The binder covers a largely helical face of a winged helix-turn-helix domain-containing protein from Methanosarcinaceae. This surface has a hydrophobic centre and a polar, partly charged rim, and it extends at one side onto a pair of strands and the loop joining them.

Target sequence: MENDYCIDIGLAAGAVYSELENGDRNLTQLRKHIIDNGYDANTFLMALGWLAREDKVCIIKQNNKWSICLK

Starting sequence of the 87-residue minibinder: NEAEEEAEIEKLSQNDGMTMEEFTRLVLMWGELIRLIISLASLRSIIRQTEEILKEAKKYAGKSAFALVFVLSSKQFLKLYKAKLAQ

Structure prediction before any mutation:
């Protein structure tokens, strides 16, 4: 019960990773993809934070837009 | 409403004013919040970390769509965890 986010974070992190395997995404596109797949915005941010802390993603700014890449 | 927030976020993200260093810091602060939640840290620790994220994100909310996303999400988390603490 206290870990209501644990399963969703893991699933969302997997979904984020899988989408990035198809190529780099701008942050807006990635967020929308995850929300369209049934995750809320908080879960997306948690998944992104988790992947970033595991050093699995690069966050770069291109053309004043945020782009997310796999390392 | 959420549809208006999504449209505003999408529109504003086309010209985000945060630096890579500032944005990365917010993302990693959010990652630390996740670690606290998963490790079953105290409700006060979770609230304190969320308050730190809100404070930091507010600095950039006027120029960054994703800082605004962090502000809105942090407010939702504060509401959730403050309600849990009050129980």
């Amino acid at each position: 019960m206290e870990n209501d986010y644990c399963i969703d974070i893991g699933l969302a992190a997997g979904a984020v990773y899988s989408e990035l395997e198809n190529g780099d995404r701008n942050l807006t596109q990635l967020r929308k993809h995850i929300i369209d797949n049934g995750y809320d915005a908080n879960t997306f941010l948690m998944a992104l934070g988790w992947l970033a802390r595991e050093d699995k993603v690069c966050i770069i700014k291109q053309n004043n837009k945020w782009s997310i890449c796999l390392k | 409403n959420e549809a208006e927030e999504e449209a505003e976020i999408e529109k504003l993200s086309q010209n985000d004013g945060m630096t890579m260093e500032e944005f990365t810091r917010l993302v990693l602060m959010w990652g630390e919040l996740i670690r606290l939640i998963i490790s079953l840290a105290s409700l006060r620790s979770i609230i304190r970390q969320t308050e730190e994220i809100l404070k930091e994100a507010k600095k950039y909310a006027g120029k960054s769509a994703f800082a605004l996303v962090f502000v809105l999400s942090s407010k939702q988390f504060l509401k959730l965890y403050k309600a849990k603490l009050a129980q």

All structures and binding effects here are predictions and may be mistaken. Each design is compared with the parent sequence, meaning the best sequence up to that point.

## Design 1: Glu6Tyr

What Glu6Tyr produces is weaker predicted binding. Glu6, in the binder's first helix, forms a salt bridge with target Arg31. Tyrosine instead lies against target Arg31 and Ala41, and binder Asn15 loses its hydrogen bond to target Asn64. The new packing apparently fails to repay the lost polar contacts, so Glu6 stays.

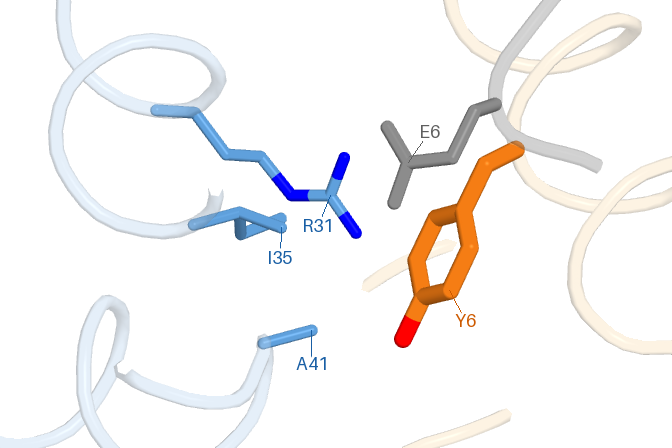
Glu6Tyr beside target Arg31, Ile35 and Ala41, with the old side chain gray, the new one orange and target residues blue. Each close-up shows one of several predicted models, with close polar atoms joined by dashes; the text counts only contacts that most of the models share.

## Design 2: Arg35Ala

Arg35Ala yields a binder expected to grip the target far less firmly than the parent sequence. In helix 2, Arg35 rests against target Arg53 despite their like charges. The alanine variant cannot be placed reliably on the target, so its contacts offer no explanation, although lost packing is a plausible cause. Arg35 is retained.

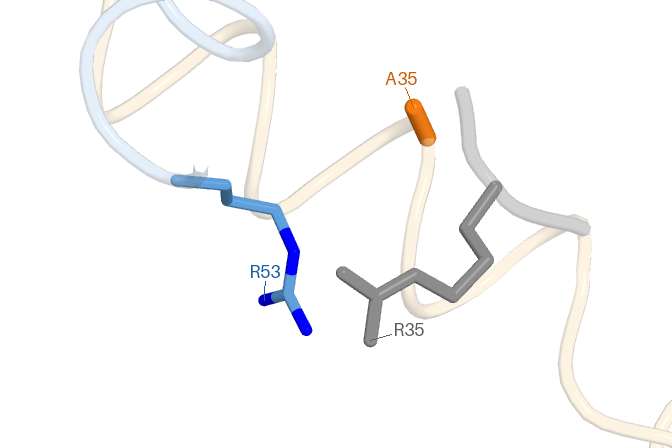
Arg35Ala near target Arg53, with the variant overlaid on the parent's pose.

## Design 3: Met18Lys

The Met18Lys form is predicted to hold the target much less tightly. Met18, in the loop after the binder's first helix, makes a backbone hydrogen bond with target Lys61. No dependable binding arrangement emerges for the mutant, so repulsion between the two lysines is only a conjecture. Methionine stays.

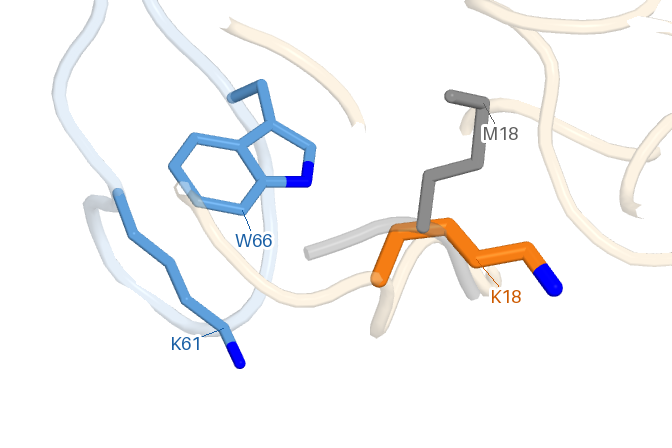
Met18Lys with target Lys61 and Trp66.

## Design 4: Val69Glu

Introduced into this binder, Val69Glu is an improvement for predicted binding. Val69, in helix 4, touches target Leu45, whereas glutamate lies along target Arg31 and forms a salt bridge with it. Pairing charges at the rim seems to outweigh losing both the valine contact and a hydrogen bond from binder Ser13 to target Thr28. This design becomes the parent sequence.

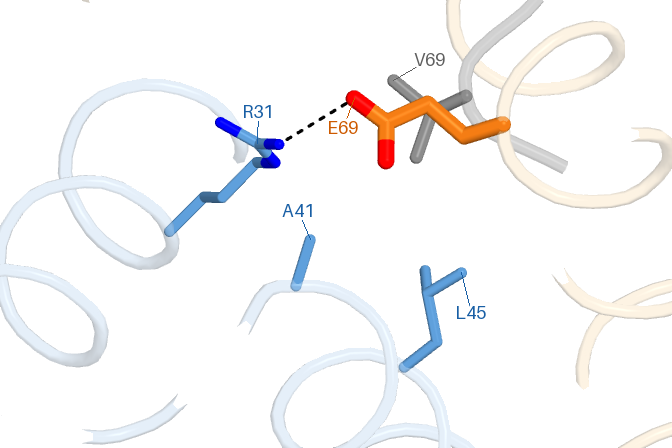
Val69Glu among target Arg31, Ala41 and Leu45.

## Design 5: Ile38Arg and Phe70Ser

The binder bearing Ile38Arg and Phe70Ser is predicted to stick to the target better than the parent sequence. In helix 2, Arg38 keeps isoleucine's contact with target Trp50, and arginine generally pairs well with aromatic rings. In helix 4, Ser70 only grazes target Leu45, which phenylalanine covered. Elsewhere, binder Gln14 gains a hydrogen bond to target Lys65, while binder Trp30 loses one to the backbone of target Leu45. Neither mutation can be credited alone, and both are carried forward.

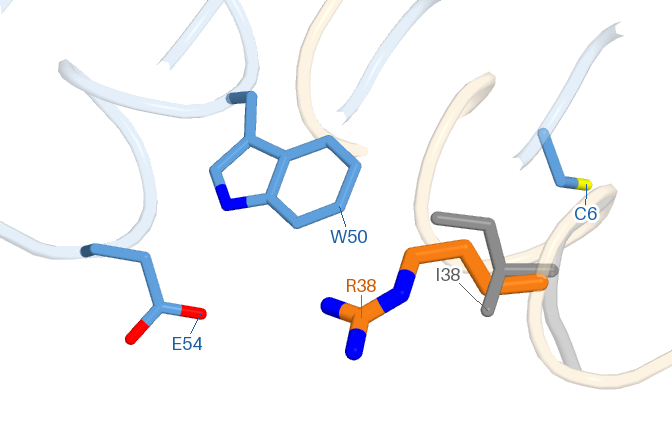
Ile38Arg with target Cys6, Trp50 and Glu54.

## Design 6: Arg35Glu

On this prediction, Arg35Glu would make binding essentially no different. Glutamate preserves the packing against target Arg53 and turns a like-charge pair into a salt bridge. Read alongside Arg35Ala, this suggests that reaching Arg53 matters more than the sign of the charge. The parent sequence is unchanged.

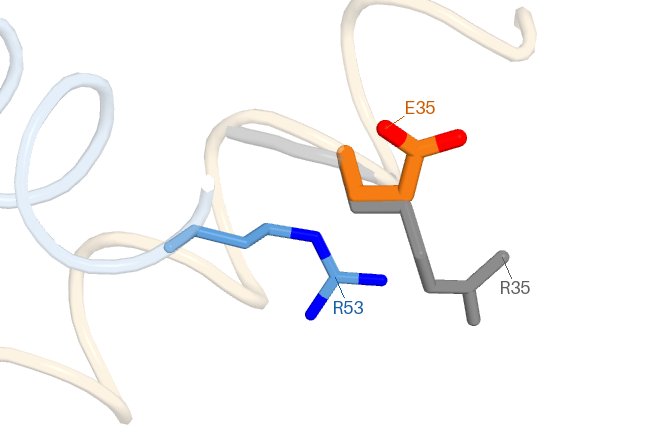
Arg35Glu next to target Arg53.

## Design 7: Ser73Leu

Ser73Leu produces far weaker computed binding. Ser73, in helix 4, hydrogen-bonds to target Asn42. Leucine touches target Asn42 and Leu45 but cannot make that bond, and binder Val27 and Ile37 lose contact with target Ala52 and Cys6, respectively. A small polar side chain probably fits this site better, and serine is kept.

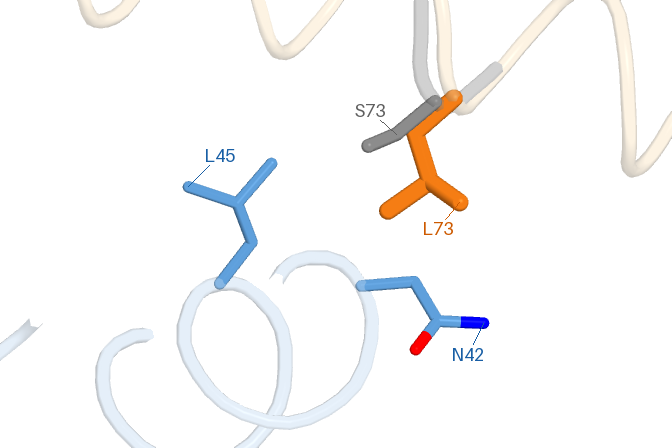
Ser73Leu with target Asn42 and Leu45.

## Design 8: Ile34Trp

Ile34Trp yields a binder modelled to grip about as firmly as the parent sequence. From helix 2, either side chain meets the hydrophobic patch of target Ile9, Met46 and Trp50. Binder Leu28 gains contact with target Arg53, but losses include binder Arg38's contact with Trp50 and binder Ser73's hydrogen bond. The extra bulk seems to bring no net benefit and is not adopted.

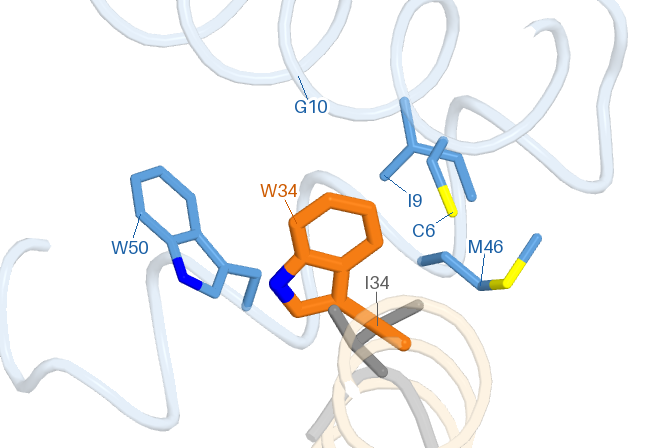
Ile34Trp amid target Cys6, Ile9, Gly10, Met46 and Trp50.

## Design 9: Asp16Lys

The Asp16Lys form is expected to grip the target far less tightly. In the binder's loop, Asp16 makes backbone hydrogen bonds with target Lys61 and Asn64, and both touches and hydrogen-bonds to target Trp66. Lysine finds no lasting contact, and binder Gln14 and Asn15 lose their hydrogen bonds too. A long, positive side chain likely disrupts the loop's fit against this lysine-bearing edge. Asp16 remains.

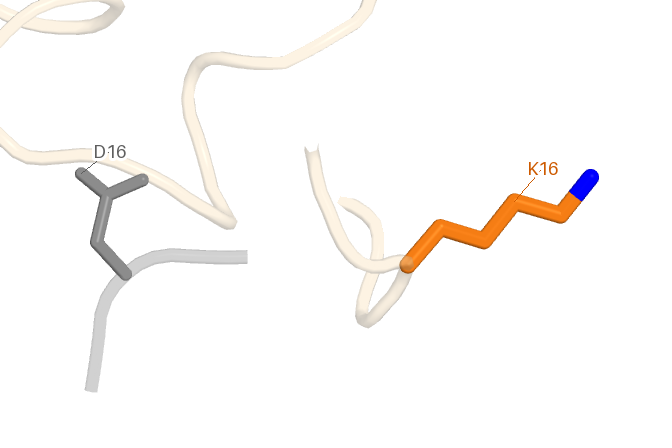
Asp16Lys, with the old binder overlaid on the new pose and no target residue near enough to draw.

## Design 10: Gln14Glu and Trp30Leu

Introduced together, Gln14Glu and Trp30Leu are a large setback for predicted binding. In helix 1, Glu14 loses glutamine's hydrogen bond to target Lys65. In helix 2, Leu30 scarcely reaches target Leu45 and Met46, against which tryptophan rested. The binder shifts on the target, and its Glu6 salt bridge breaks. This design alone cannot apportion the loss, and neither mutation is kept.

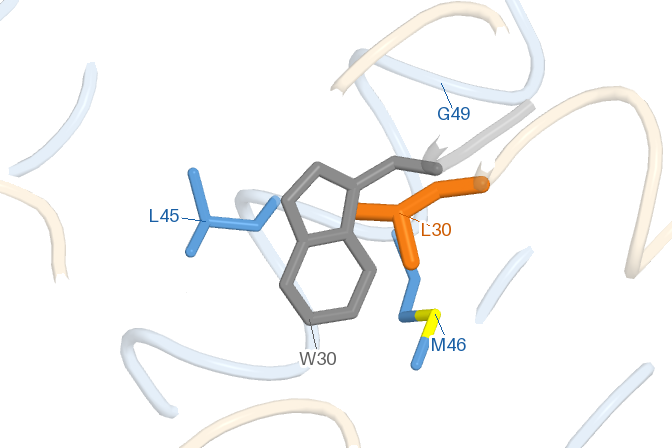
Trp30Leu with target Leu45, Met46 and Gly49.

## Design 11: Asn15Ala

The binder bearing Asn15Ala is computed to stick less well than the parent sequence. Loop residue Asn15 hydrogen-bonds to target Asn64. Alanine bonds to it backbone to backbone and also touches target Lys61, Lys65 and Trp66. However, binder Glu6, Gln14 and Asp16 each lose a polar contact, suggesting that the rearrangement costs more than it gains. Asn15 stays.

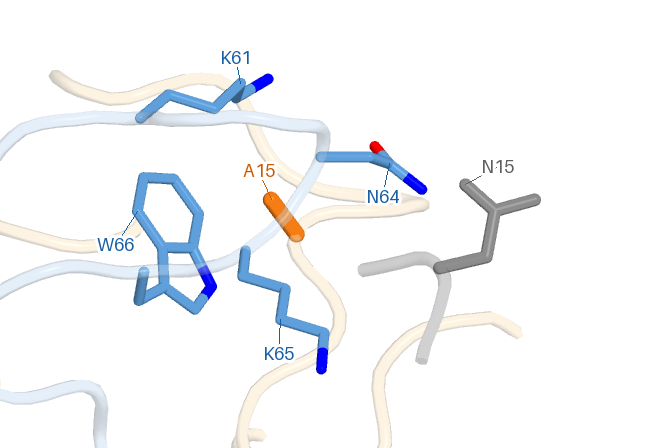
Asn15Ala with target Lys61, Asn64, Lys65 and Trp66, the old binder overlaid on the new pose.

## Design 12: Asp16Met

On this prediction, Asp16Met would make binding much weaker. Methionine still leans on target Trp66 but makes none of aspartate's hydrogen bonds. Since a neutral replacement also fares badly, lysine's charge is unlikely to be the whole explanation for design 9; the loop probably depends on aspartate's compact hydrogen-bonding geometry. The parent sequence stands.

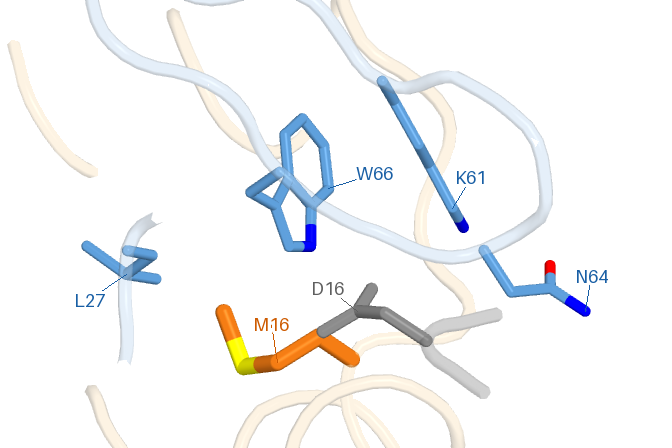
Asp16Met with target Leu27, Lys61, Asn64 and Trp66.

## Design 13: Gln14Glu

What Gln14Glu produces alone is practically unaltered predicted binding. The hydrogen bond to target Lys65 becomes a salt bridge, apparently an even trade, and the mutation is not adopted. This points to Trp30Leu, alone or in combination, as the source of the loss in design 10.

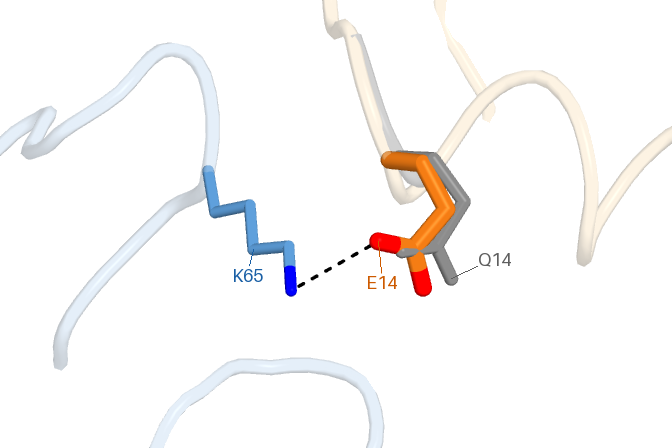
Gln14Glu beside target Lys65.

## Design 14: Ile34Ala

Ile34Ala yields a binder predicted to grip more firmly than the parent sequence. Alanine still contacts target Ile9, Met46 and Trp50, while binder Ile37 now reaches target Tyr5 and Ile9. The small, helix-favoring residue may let helix 2 settle more snugly, although binder Gln76 loses its hydrogen bond to target Asn42. This design becomes the parent sequence.

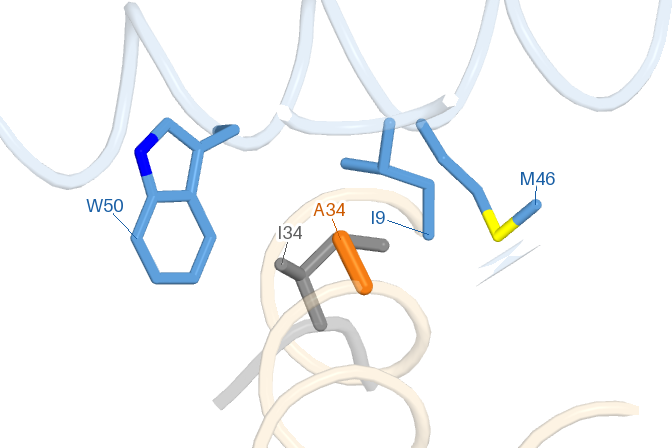
Ile34Ala against target Ile9, Met46 and Trp50.

## Design 15: Ser13Tyr and Ala34Ile

The form with Ser13Tyr and Ala34Ile is modelled to hold the target far less tightly. Ser13, in helix 1, only brushes the target, whereas tyrosine presses against target Leu27 and Arg31. Ile34 lacks alanine's contact with target Met46, and binder Ile37 parts from target Tyr5, Ile9 and Met46. Undoing Ile34Ala probably contributes, but tyrosine's share is unresolved. Both are dropped.

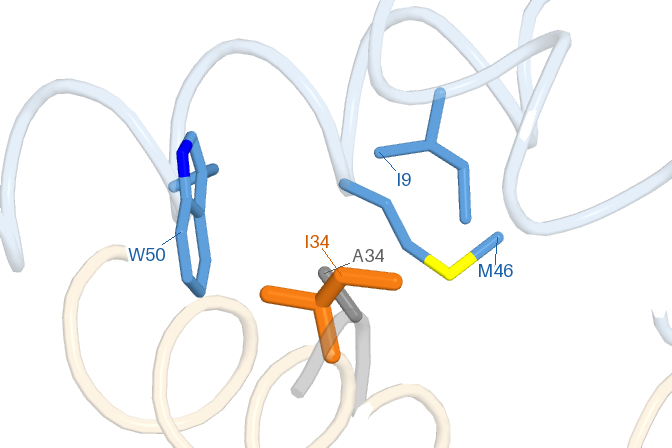
Ala34Ile with target Ile9, Met46 and Trp50.

## Design 16: Ala34Trp and Arg35Glu

In this binder, Ala34Trp and Arg35Glu together are a setback for computed binding. Trp34 adds target Cys6 to alanine's contacts, but binder Ile37 loses target Tyr5 and Cys6, and Glu35 hardly reaches target Arg53. Each residue was neutral when tested against the Ile34 parent, so the decline may reflect giving up alanine's advantage. Neither is retained.

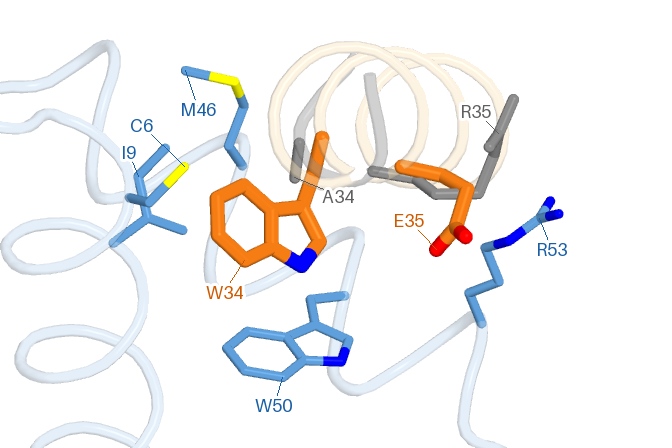
Ala34Trp and Arg35Glu with target Cys6, Ile9, Met46, Trp50 and Arg53.

## Design 17: Trp30Ile and Ile37Tyr

The binder bearing Trp30Ile and Ile37Tyr is expected to stick about as well as the parent sequence. Unlike the earlier leucine, Ile30 maintains packing against target Leu45 and Met46. Further along helix 2, Tyr37 keeps target Tyr5, Ile9 and Met46 and exchanges Cys6 for Met1. Tryptophan thus seems replaceable when packing survives, though the mutations may offset each other. The parent sequence stays.

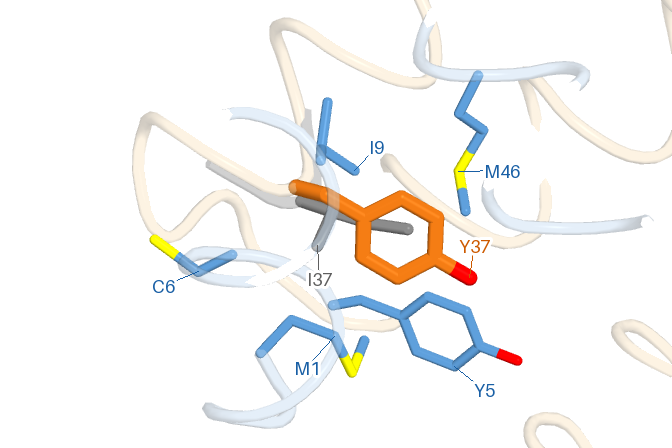
Ile37Tyr with target Met1, Tyr5, Cys6, Ile9 and Met46.

## The resulting binder

Design 14 is the best overall. It carries Ile34Ala, Ile38Arg, Val69Glu and Phe70Ser, has a confidently modelled interface, and is predicted to bind far better than the starting sequence.

Final sequence: NEAEEEAEIEKLSQNDGMTMEEFTRLVLMWGELARLIRSLASLRSIIRQTEEILKEAKKYAGKSAFALESVLSSKQFLKLYKAKLAQ

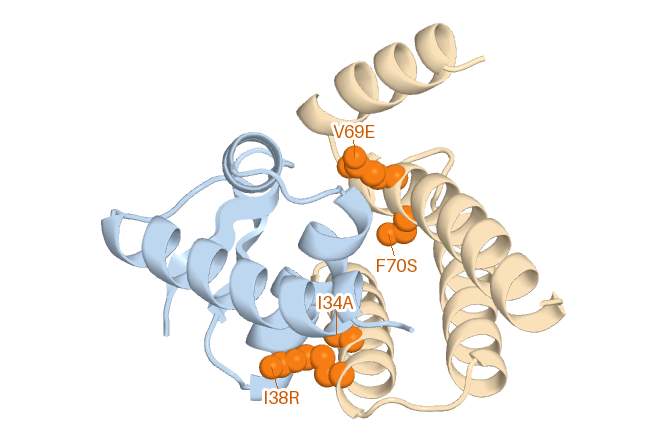
The final complex, with the target pale blue, the binder pale orange and side chains that differ from the start as orange spheres.

The predictions favor a binder that lays a mostly nonpolar helix 2 across the target's hydrophobic centre, through Met20, Phe23, Val27, Leu28, Trp30 and Ile37, supported by Phe66 and Phe77 in helix 4. Position 30 appears to need a side chain that stays against target Leu45 and Met46, while position 34 does better with alanine than with bulkier residues. Position 35 should reach target Arg53, with charge seemingly secondary. Binder Arg38 and Ser70 are supported only as a pair.

At the rim, the predictions favor glutamates at binder positions 6 and 69, which can pair with target Arg31, and a small polar serine at 73. Against the target's strands, they favor keeping the binder loop of Asn15, Asp16 and Met18. The changes to avoid are lysine at 16 or 18, alanine at 15 or 35, and bulky, more hydrophobic replacements at 6, 16 or 73.